Nanobody recognition of a bacterial S-adenosylmethionine decarboxylase

The target was bacterial S-adenosylmethionine decarboxylase: MVEAHGCAAASLADLARLEALFARLIEEMRLCAIAPVQWHQFPVTGGVTGLALLAESHLACHTFPEFGTLCLNLFCCRPRPVWDFETALRWGFGARRVSIRTVERPYA

The starting binder was this nanobody, numbered sequentially along its chain: EVQLQASGGGLVQAGGSLRLSCAASRSIFFFYILGWYRQAPGKQRELVASINGQDTTKYPDSVKGRFAISRDNAENTVYLQMNSLKPEDTAVYYCNTTSVRGEEFWGQGTQVTVSS

Backbone model:
């Protein structure tokens, strides 16, 4: 789970920027999208929600320009390359703070 | 892999202006730092302009107020507008990009010559 705070409101409402984020994540974490990413932008706030169906999992995000917040969830069924979310969200969205939580699911 | 193609160099008289262009082979603008560097004969390559995904720009004092970096995300192109050129601005100018992973991609240089 990734949360970014203090983001620039304009960046959070920029659909092209979120499409670029997903494209970078899918490429660099070796994810495999099996369908076009589903996007919706909310008319009043400009917030964006996105869902990517992956071959073995899914990737989702939701932005809140009114609060300066980006939320992103990546569900992985197996290990993936490490990705520097903090740097990317600082560079791409002006995030002032990024919180990353990894939830492990032991099967035994 | 990112391929960069710089163009727009040439000969110009002092006080003149030039606009350099750097075309990228793919979209790179939100999650890269884009930069222009220059190297004069016998000197080290130095940064002259950078821009990040939030449009924050940086310039060394030697060019501040005279040079302006900008980008066109739709054309995958970054620009360097150079005004009030001086003979000391004579150099080969390079564009580059730096990814969040620290990967650097460099274009071929374009010669800028400023006559007195």
């Amino acid at each position: 789970m990734v949360e970014a705070h203090g983001c620039a409101a304009a960046s959070l409402a920029d659909l092209a920027r979120l499409e670029a984020l997903f494209a970078r994540l899918i490429e660099e974490m070796r994810l495999c999208a099996i369908a076009p990413v589903q996007w919706h932008q909310f008319p009043v706030t400009g917030g964006v929600t996105g869902l990517a169906l992956l071959a073995e999992s899914h990737l989702a995000c939701h932005t809140f320009p009114e609060f300066g917040t980006l939320c992103l969830n990546l569900f992985c069924c197996r290990p993936r390359p490490v990705w520097d979310f903090e740097t990317a969200l600082r560079w791409g969205f002006g995030a002032r703070r990024v919180s990353i939580r990894t939830v492990e699911r032991p099967y035994a | 892999e990112v391929q960069l193609q710089a163009s727009g160099g040439g000969l110009v008289q002092a006080g003149g202006s030039l606009r350099l262009s750097c075309a990228a082979s793919r979209s790179i603008f939100f999650f890269y730092i884009l930069g222009w560097y220059r190297q004069a004969p016998g000197k080290q390559r130095e940064l002259v302009a950078s821009i990040n995904g939030q449009d924050t720009t940086k310039y060394p004092d030697s060019v501040k107020g005279r040079f302006a970096i900008s980008r066109d995300n739709a054309e995958n192109t970054v620009y360097l507008q150079m005004n009030s050129l001086k003979p000391e601005d004579t150099a080969v100018y390079y564009c580059n990009t730096t990814s969040v992973r620290g990967e650097e991609f460099w274009g071929q240089g374009t010669q800028v010559t400023v006559s007195s």

All structures were predicted, and every binding outcome was computed from them rather than measured.

The first mutant had glutamate in place of the binder's Phe30, in CDR1, and glutamine in place of Ser99, in CDR3. Phe30 had rested on the target's Arg17 and Ala20, while Ser99 had grazed its Arg24 and Trp91. With these swaps, the predicted hold on the target loosened. No reliable pose emerged, perhaps because a carboxylate could not replace the ring's nonpolar contact, even near an arginine.

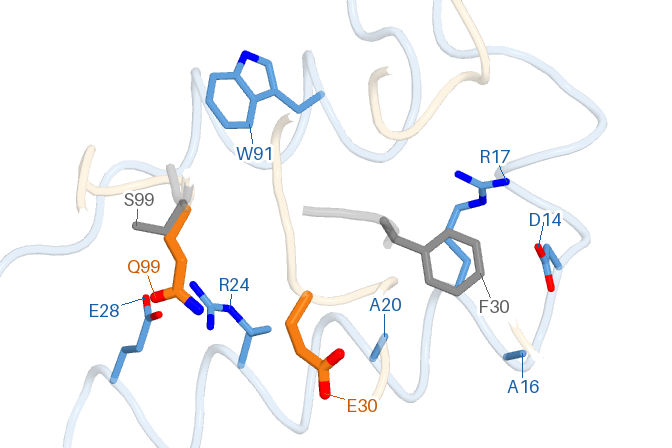
Glutamate at 30 and glutamine at 99, overlaid on the earlier pose near target Arg17, Ala20 and Arg24, with old side chains gray, new ones orange and target residues blue. Dashes in these pictures mark polar contacts in a single prediction; only those that persist from model to model count as bonds in the text.

The second mutant put serine in place of both Tyr32 and Gly53. Tyr32 had lain against the target's Arg24 and hydrogen-bonded to it, and the backbone of Gly53, in CDR2, had bonded to target Arg17. What the pair did to predicted binding was weaken it. The pose became uncertain. Serine may have been too short at 32 or too crowded at 53.

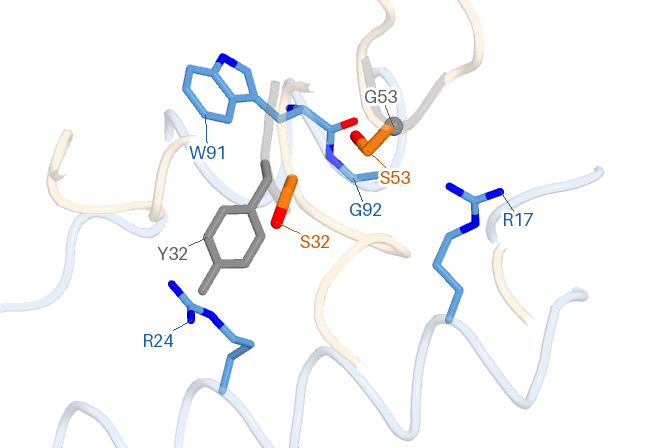
Serines at 32 and 53, overlaid on the earlier pose near target Arg17 and Arg24.

Next came asparagine in place of Arg26 and tryptophan in place of Phe31. Arg26 had formed a salt bridge with the target's Glu27, and Phe31 had nestled between two target helices, against Ala20, Leu21, Arg24, Ala88, Gly92 and Phe93. These swaps were predicted to disfavor complex formation. The model could not settle the binder's position, and either the missing charge or the larger ring could have been responsible.

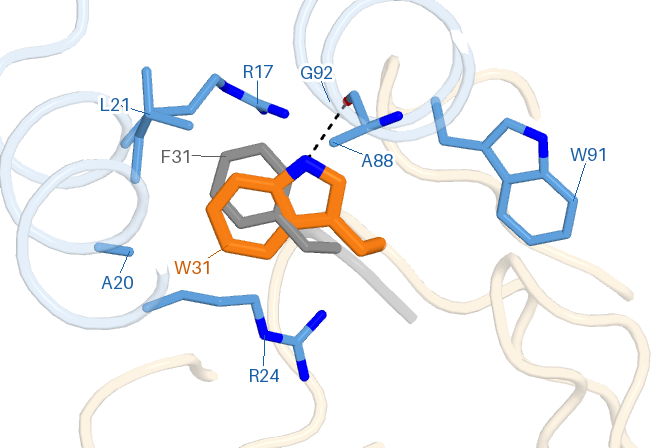
Tryptophan at 31 near target Ala20, Leu21 and Arg24.

The fourth mutant had leucine in place of Ile33, which had touched the target's Trp91, and valine in place of Gln54. That glutamine had hydrogen-bonded to target Ser11 and the Gly92 backbone while resting on Phe93 and Gly94. Carrying both swaps, the binder was expected to attach more firmly, and it became the running best.

Leu33 stayed on Trp91, and Val54 stayed on Phe93 and Gly94. The glutamine's bonds disappeared, but the binder's Gly53 and Val54 each made a backbone-to-backbone hydrogen bond with Trp91, as Phe30 did with Gly92. Binder Asn52 also reached Trp91. A closer fit of main chain against main chain probably helped, though neither swap could be credited alone.

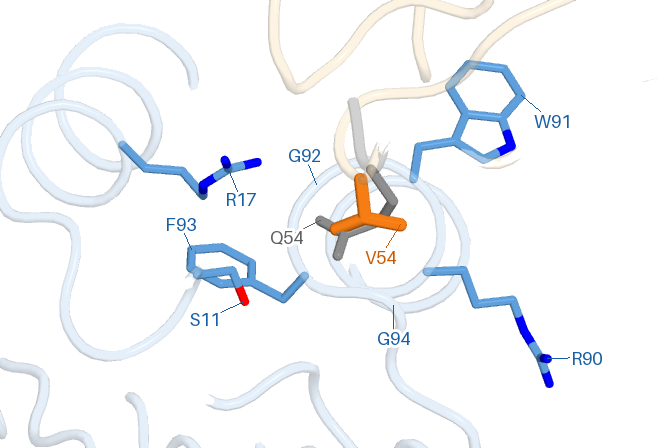
Valine at 54 near target Trp91, Phe93 and Gly94.

On that background, tyrosine was tried in place of Phe30 and proline in place of Val100. Phe30 had still covered the target's Arg17 and Ala20, and Val100, in CDR3, had touched its Asp84, Thr87, Ala88 and Trp91. Basically, the pair pushed predicted binding upward, giving a new running best. Tyr30 preserved the old contacts, Pro100 kept all but Asp84, and binder Phe31 lost target Ala88. The contacts did not explain the gain, although proline may have stiffened the loop usefully.

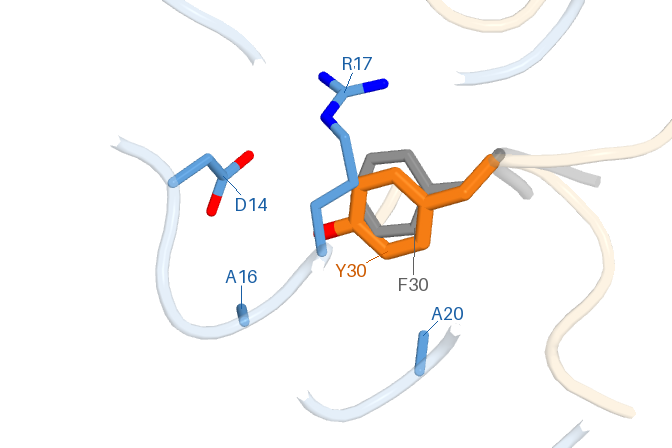
Tyrosine at 30 near target Ala16, Arg17 and Ala20.

The sixth mutant had aspartate in place of Tyr30, the ring over target Arg17 and Ala20, and tryptophan in place of Asn52, a neighbor of target Trp91. As a variant of the running best, it was a far weaker binder in the prediction. No dependable complex formed in the model. An acid may again have been a poor substitute for the ring, and an indole may have crowded CDR2.

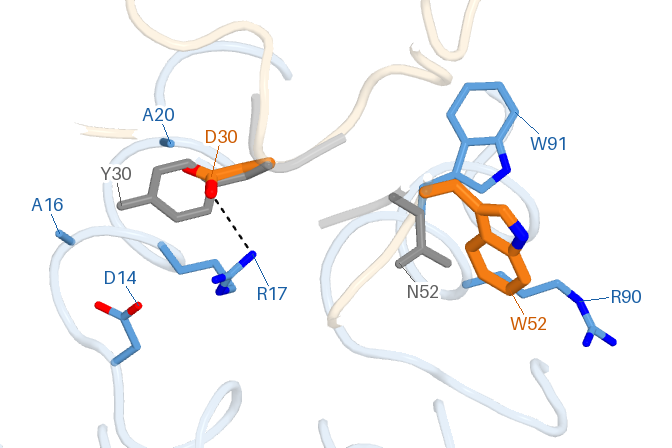
Aspartate at 30 and tryptophan at 52 near target Arg17, Ala20 and Trp91.

The seventh put glutamine in place of Val54 and valine in place of Pro100, restoring two starting residues. Val54 had lain on the target's Phe93 and Gly94, and Pro100 on its Thr87, Ala88 and Trp91. With these reversions, the computed hold loosened.

Yet Gln54 regained its bonds to target Ser11 and Gly92 and kept the backbone bond to Trp91. The binder's Val100 and Arg101 reached target Trp83, and Phe31 recovered Ala88. More contacts thus did not mean better predicted binding, possibly because glutamine had to shed water and give up flexibility, or because CDR3 had lost its proline.

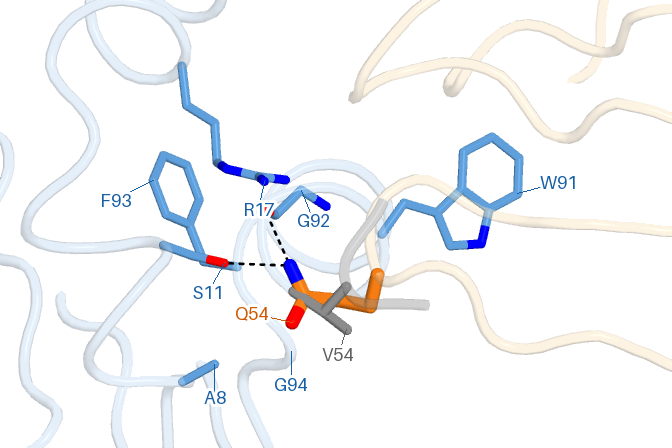
Glutamine at 54 near target Ser11, Trp91 and Gly92.

Leucine was then tried in place of Asn52, beside target Trp91, with phenylalanine in place of Arg101, which had only brushed target Val82. What these swaps did to modelled binding was weaken it greatly. The binder's placement was unresolved. Leucine is close to asparagine in size, so polarity may have mattered at 52, though the new phenylalanine could also have contributed.

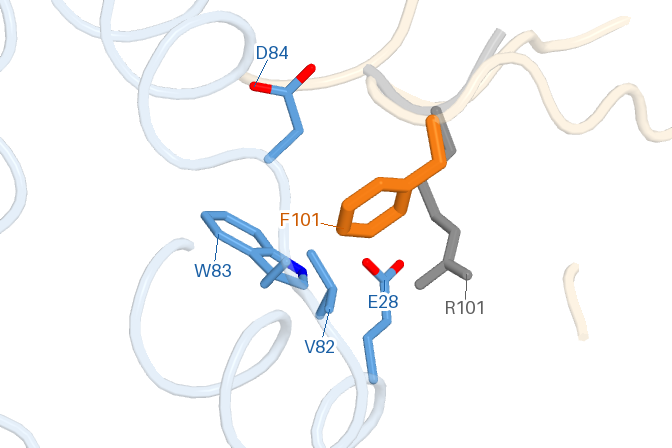
Phenylalanine at 101 near target Val82, Trp83 and Asp84.

The ninth mutant combined tryptophan in place of Phe31, between the target's helices, with lysine in place of Asn52, against target Trp91. The pair was predicted to disfavor complex formation strongly. No trustworthy arrangement appeared. The indole may have overfilled its space, and lysine would have brought a charge to a largely nonpolar contact.

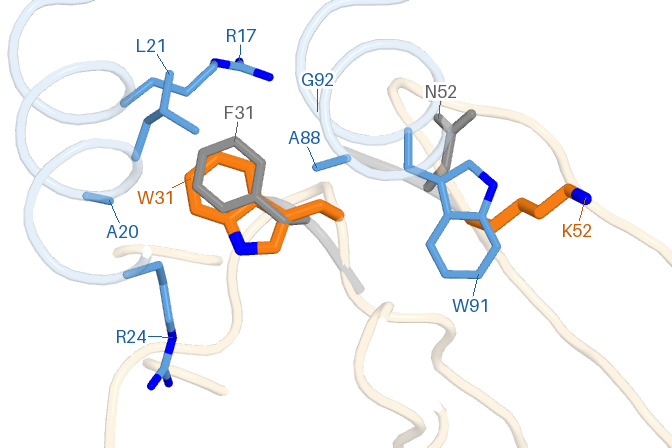
Tryptophan at 31 and lysine at 52 near target Leu21, Arg24 and Trp91.

The tenth again had tryptophan in place of Phe31, now with arginine in place of Asn52, altering the same two contacts. Carrying these, the binder was expected to attach much less firmly. The pose was again undetermined. Arginine can stack on tryptophan, but any such benefit at target Trp91 seemingly failed to offset the added bulk or charge.

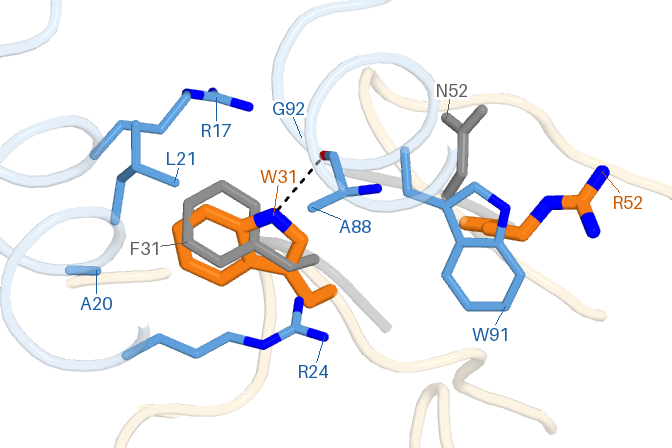
Tryptophan at 31 and arginine at 52 near target Leu21, Arg24 and Trp91.

Next came isoleucine in place of Val54, on the target's Phe93 and Gly94, and arginine in place of Glu104, a CDR3 residue without lasting target contact. Basically, these swaps pushed predicted binding neither way, and the running best was kept. Ile54 reproduced valine's contacts, including the backbone bond to target Trp91, and Arg104 stayed clear of the interface. An extra carbon on a similarly branched side chain was apparently tolerated.

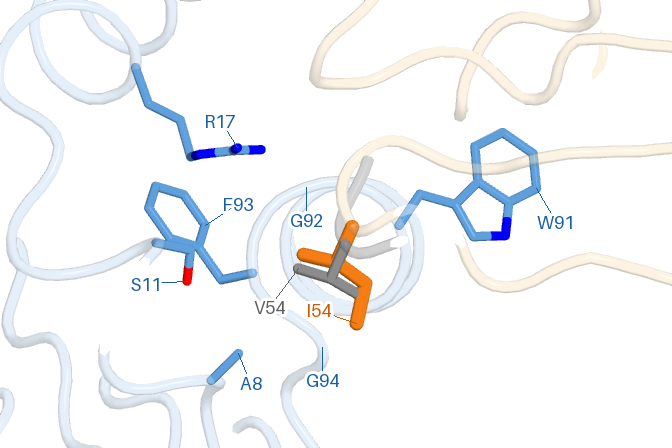
Isoleucine at 54 near target Trp91, Phe93 and Gly94.

The twelfth mutant had leucine in place of Phe31 and arginine in place of Val54, two residues that had both touched the target's Phe93. Compared with the running best, it was predicted to be a much weaker binder. The model gave no credible pose. Arginine may have been too long for the site or repelled by target Arg17, and leucine's own effect could not be separated.

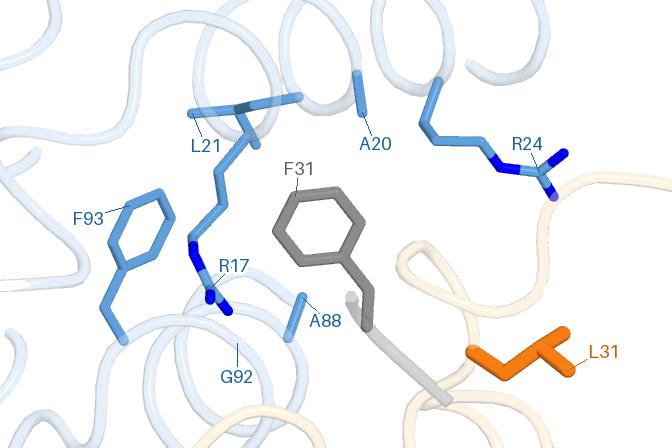
Leucine at 31, overlaid on the earlier pose near target Ala20, Leu21 and Phe93.

Isoleucine in place of Tyr32 was then paired with glutamate in place of Thr98. Tyr32 had both leaned on and bonded to the target's Arg24, while Thr98 had skimmed its Trp91. With these swaps, the modelled hold loosened sharply, and no stable placement was found. Like serine earlier, isoleucine lacked tyrosine's ring and far-reaching hydroxyl, and glutamate may have been awkward beside the indole.

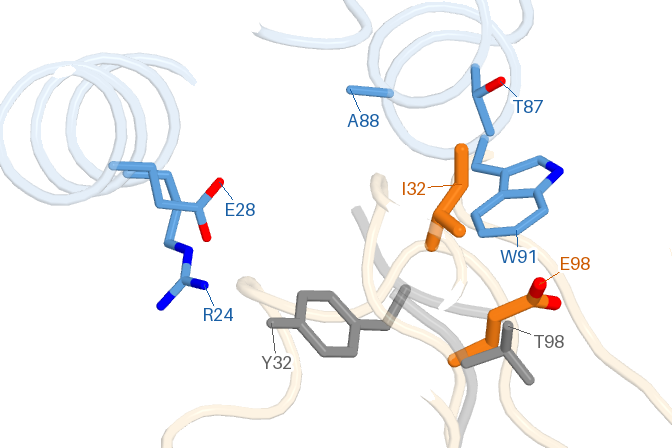
Isoleucine at 32 and glutamate at 98, overlaid on the earlier pose near target Arg24, Glu28 and Trp91.

The fourteenth mutant had glutamate in place of Tyr30, over target Arg17 and Ala20, and tryptophan in place of Val54, over target Phe93 and Gly94. What this did to computed binding was weaken it severely. The pose was left in doubt, as with every mutant bearing an acid at 30. Tryptophan may also have been too large to allow the close backbone approach at 54.

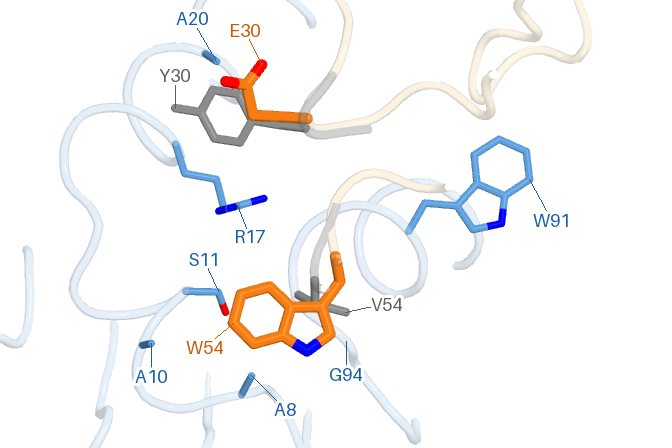
Tryptophan at 54 and glutamate at 30 near target Arg17, Ala20, Trp91 and Gly94.

Next, serine went in place of Thr98, at the edge of target Trp91, and arginine in place of Pro100, on target Thr87, Ala88 and Trp91. The pair was predicted to disfavor complex formation heavily. Ser98 still grazed Trp91, and Arg100 kept proline's contacts while adding target Trp83 and a salt bridge to Glu28. However, binder Val54 lost its backbone bond to Trp91. Accommodating the long side chain may have shifted the binder, costing more than the salt bridge returned.

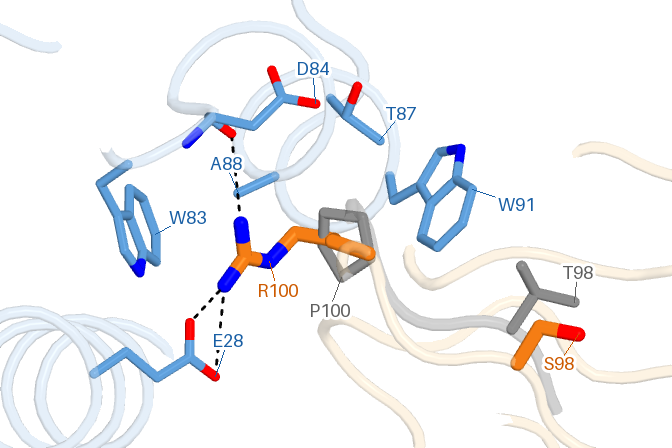
Arginine at 100 and serine at 98 near target Glu28, Trp83 and Trp91.

The sixteenth mutant had isoleucine in place of Val54 and lysine in place of Pro100, two residues that had both engaged the target's Trp91. Carrying them, the binder was expected to attach far less firmly. No convincing pose resulted. Because isoleucine had been tolerated earlier, the long, charged lysine was the likelier cause.

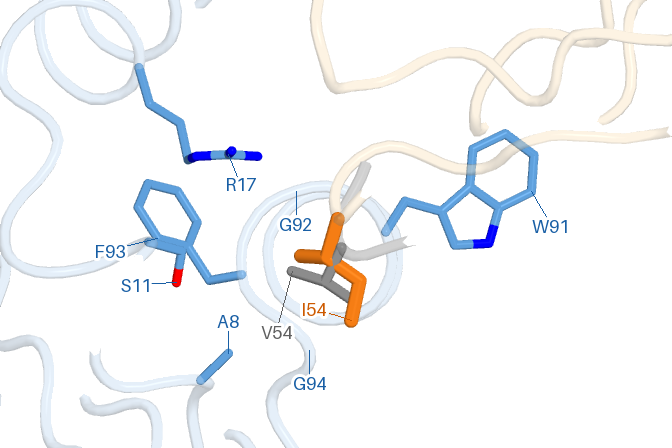
Isoleucine at 54 near target Trp91, Phe93 and Gly94.

Valine was then tried in place of Ile28, which had made no lasting target contact, with isoleucine in place of Phe31, which had touched the target's Ala20, Leu21, Arg24, Gly92 and Phe93. Basically, the pair pushed predicted binding far upward, and this mutant became the running best.

Ile31 kept only Ala20, Leu21 and Arg24, and Val28 grazed Arg24. The binder's Ser27 now lay against target Ala20 and Arg24 and hydrogen-bonded to the latter. Binder Arg26 lost its salt bridge to Glu27 but also left the like-charged Arg24, and Tyr30 lost its backbone bond to Gly92. CDR1 appeared to have reseated along the helix. Size alone might not explain this, since the mutant with leucine at 31 had fared poorly, though with a different partner swap.

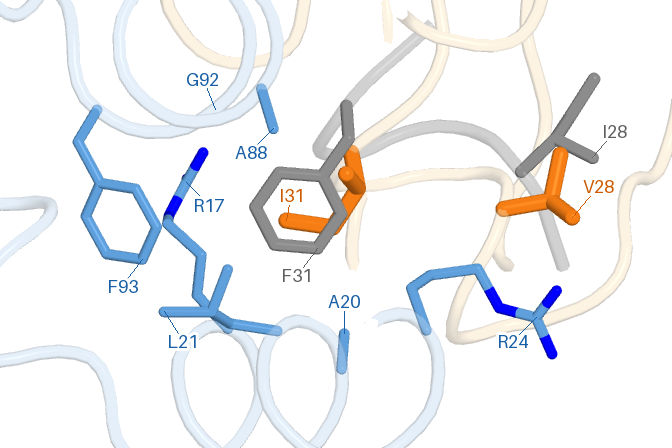
Isoleucine at 31 and valine at 28 near target Ala20, Leu21 and Arg24.

This design was the best overall, with a confidently modelled interface and far better predicted binding than the start. It carried Val28, Tyr30, Ile31, Leu33, Val54 and Pro100: EVQLQASGGGLVQAGGSLRLSCAASRSVFYIYLLGWYRQAPGKQRELVASINGVDTTKYPDSVKGRFAISRDNAENTVYLQMNSLKPEDTAVYYCNTTSPRGEEFWGQGTQVTVSS

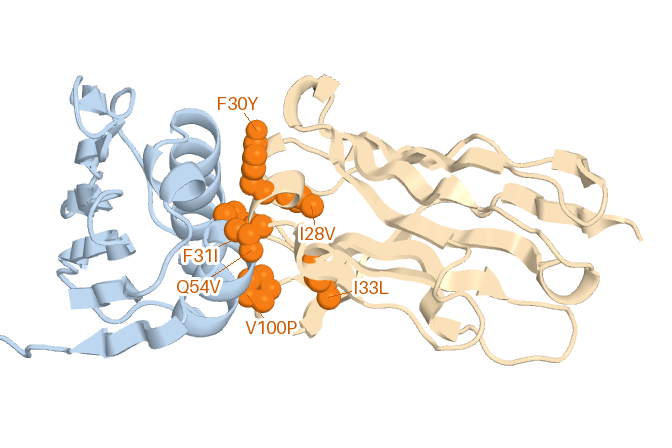
The final complex, with the target pale blue, the binder pale orange and the changed side chains as orange spheres.

The predictions favored a binder that fitted closely against two target helices. Along the helix bearing Arg17, Ala20 and Arg24, they favored an aromatic ring at binder position 30 and isoleucine at 31, accompanied by Val28. Ser27 supplied a hydrogen bond to target Arg24, and Tyr32 lay on that arginine while bonding, in the final model, to target Glu28.

Around the target's Trp91, they favored leucine at binder position 33, asparagine at 52, glycine at 53, valine or isoleucine at 54, and proline at 100, with the backbone of 53 and 54 bonded to that of Trp91. Because the swaps came in pairs, these preferences remained inferences. The predictions argued against acids at 30, tryptophan at 31, replacement of Tyr32 or Asn52, arginine or tryptophan at 54, and long positive side chains at 100. Compact side chains and backbone hydrogen bonds seemed to suit this surface better than added bulk or charge.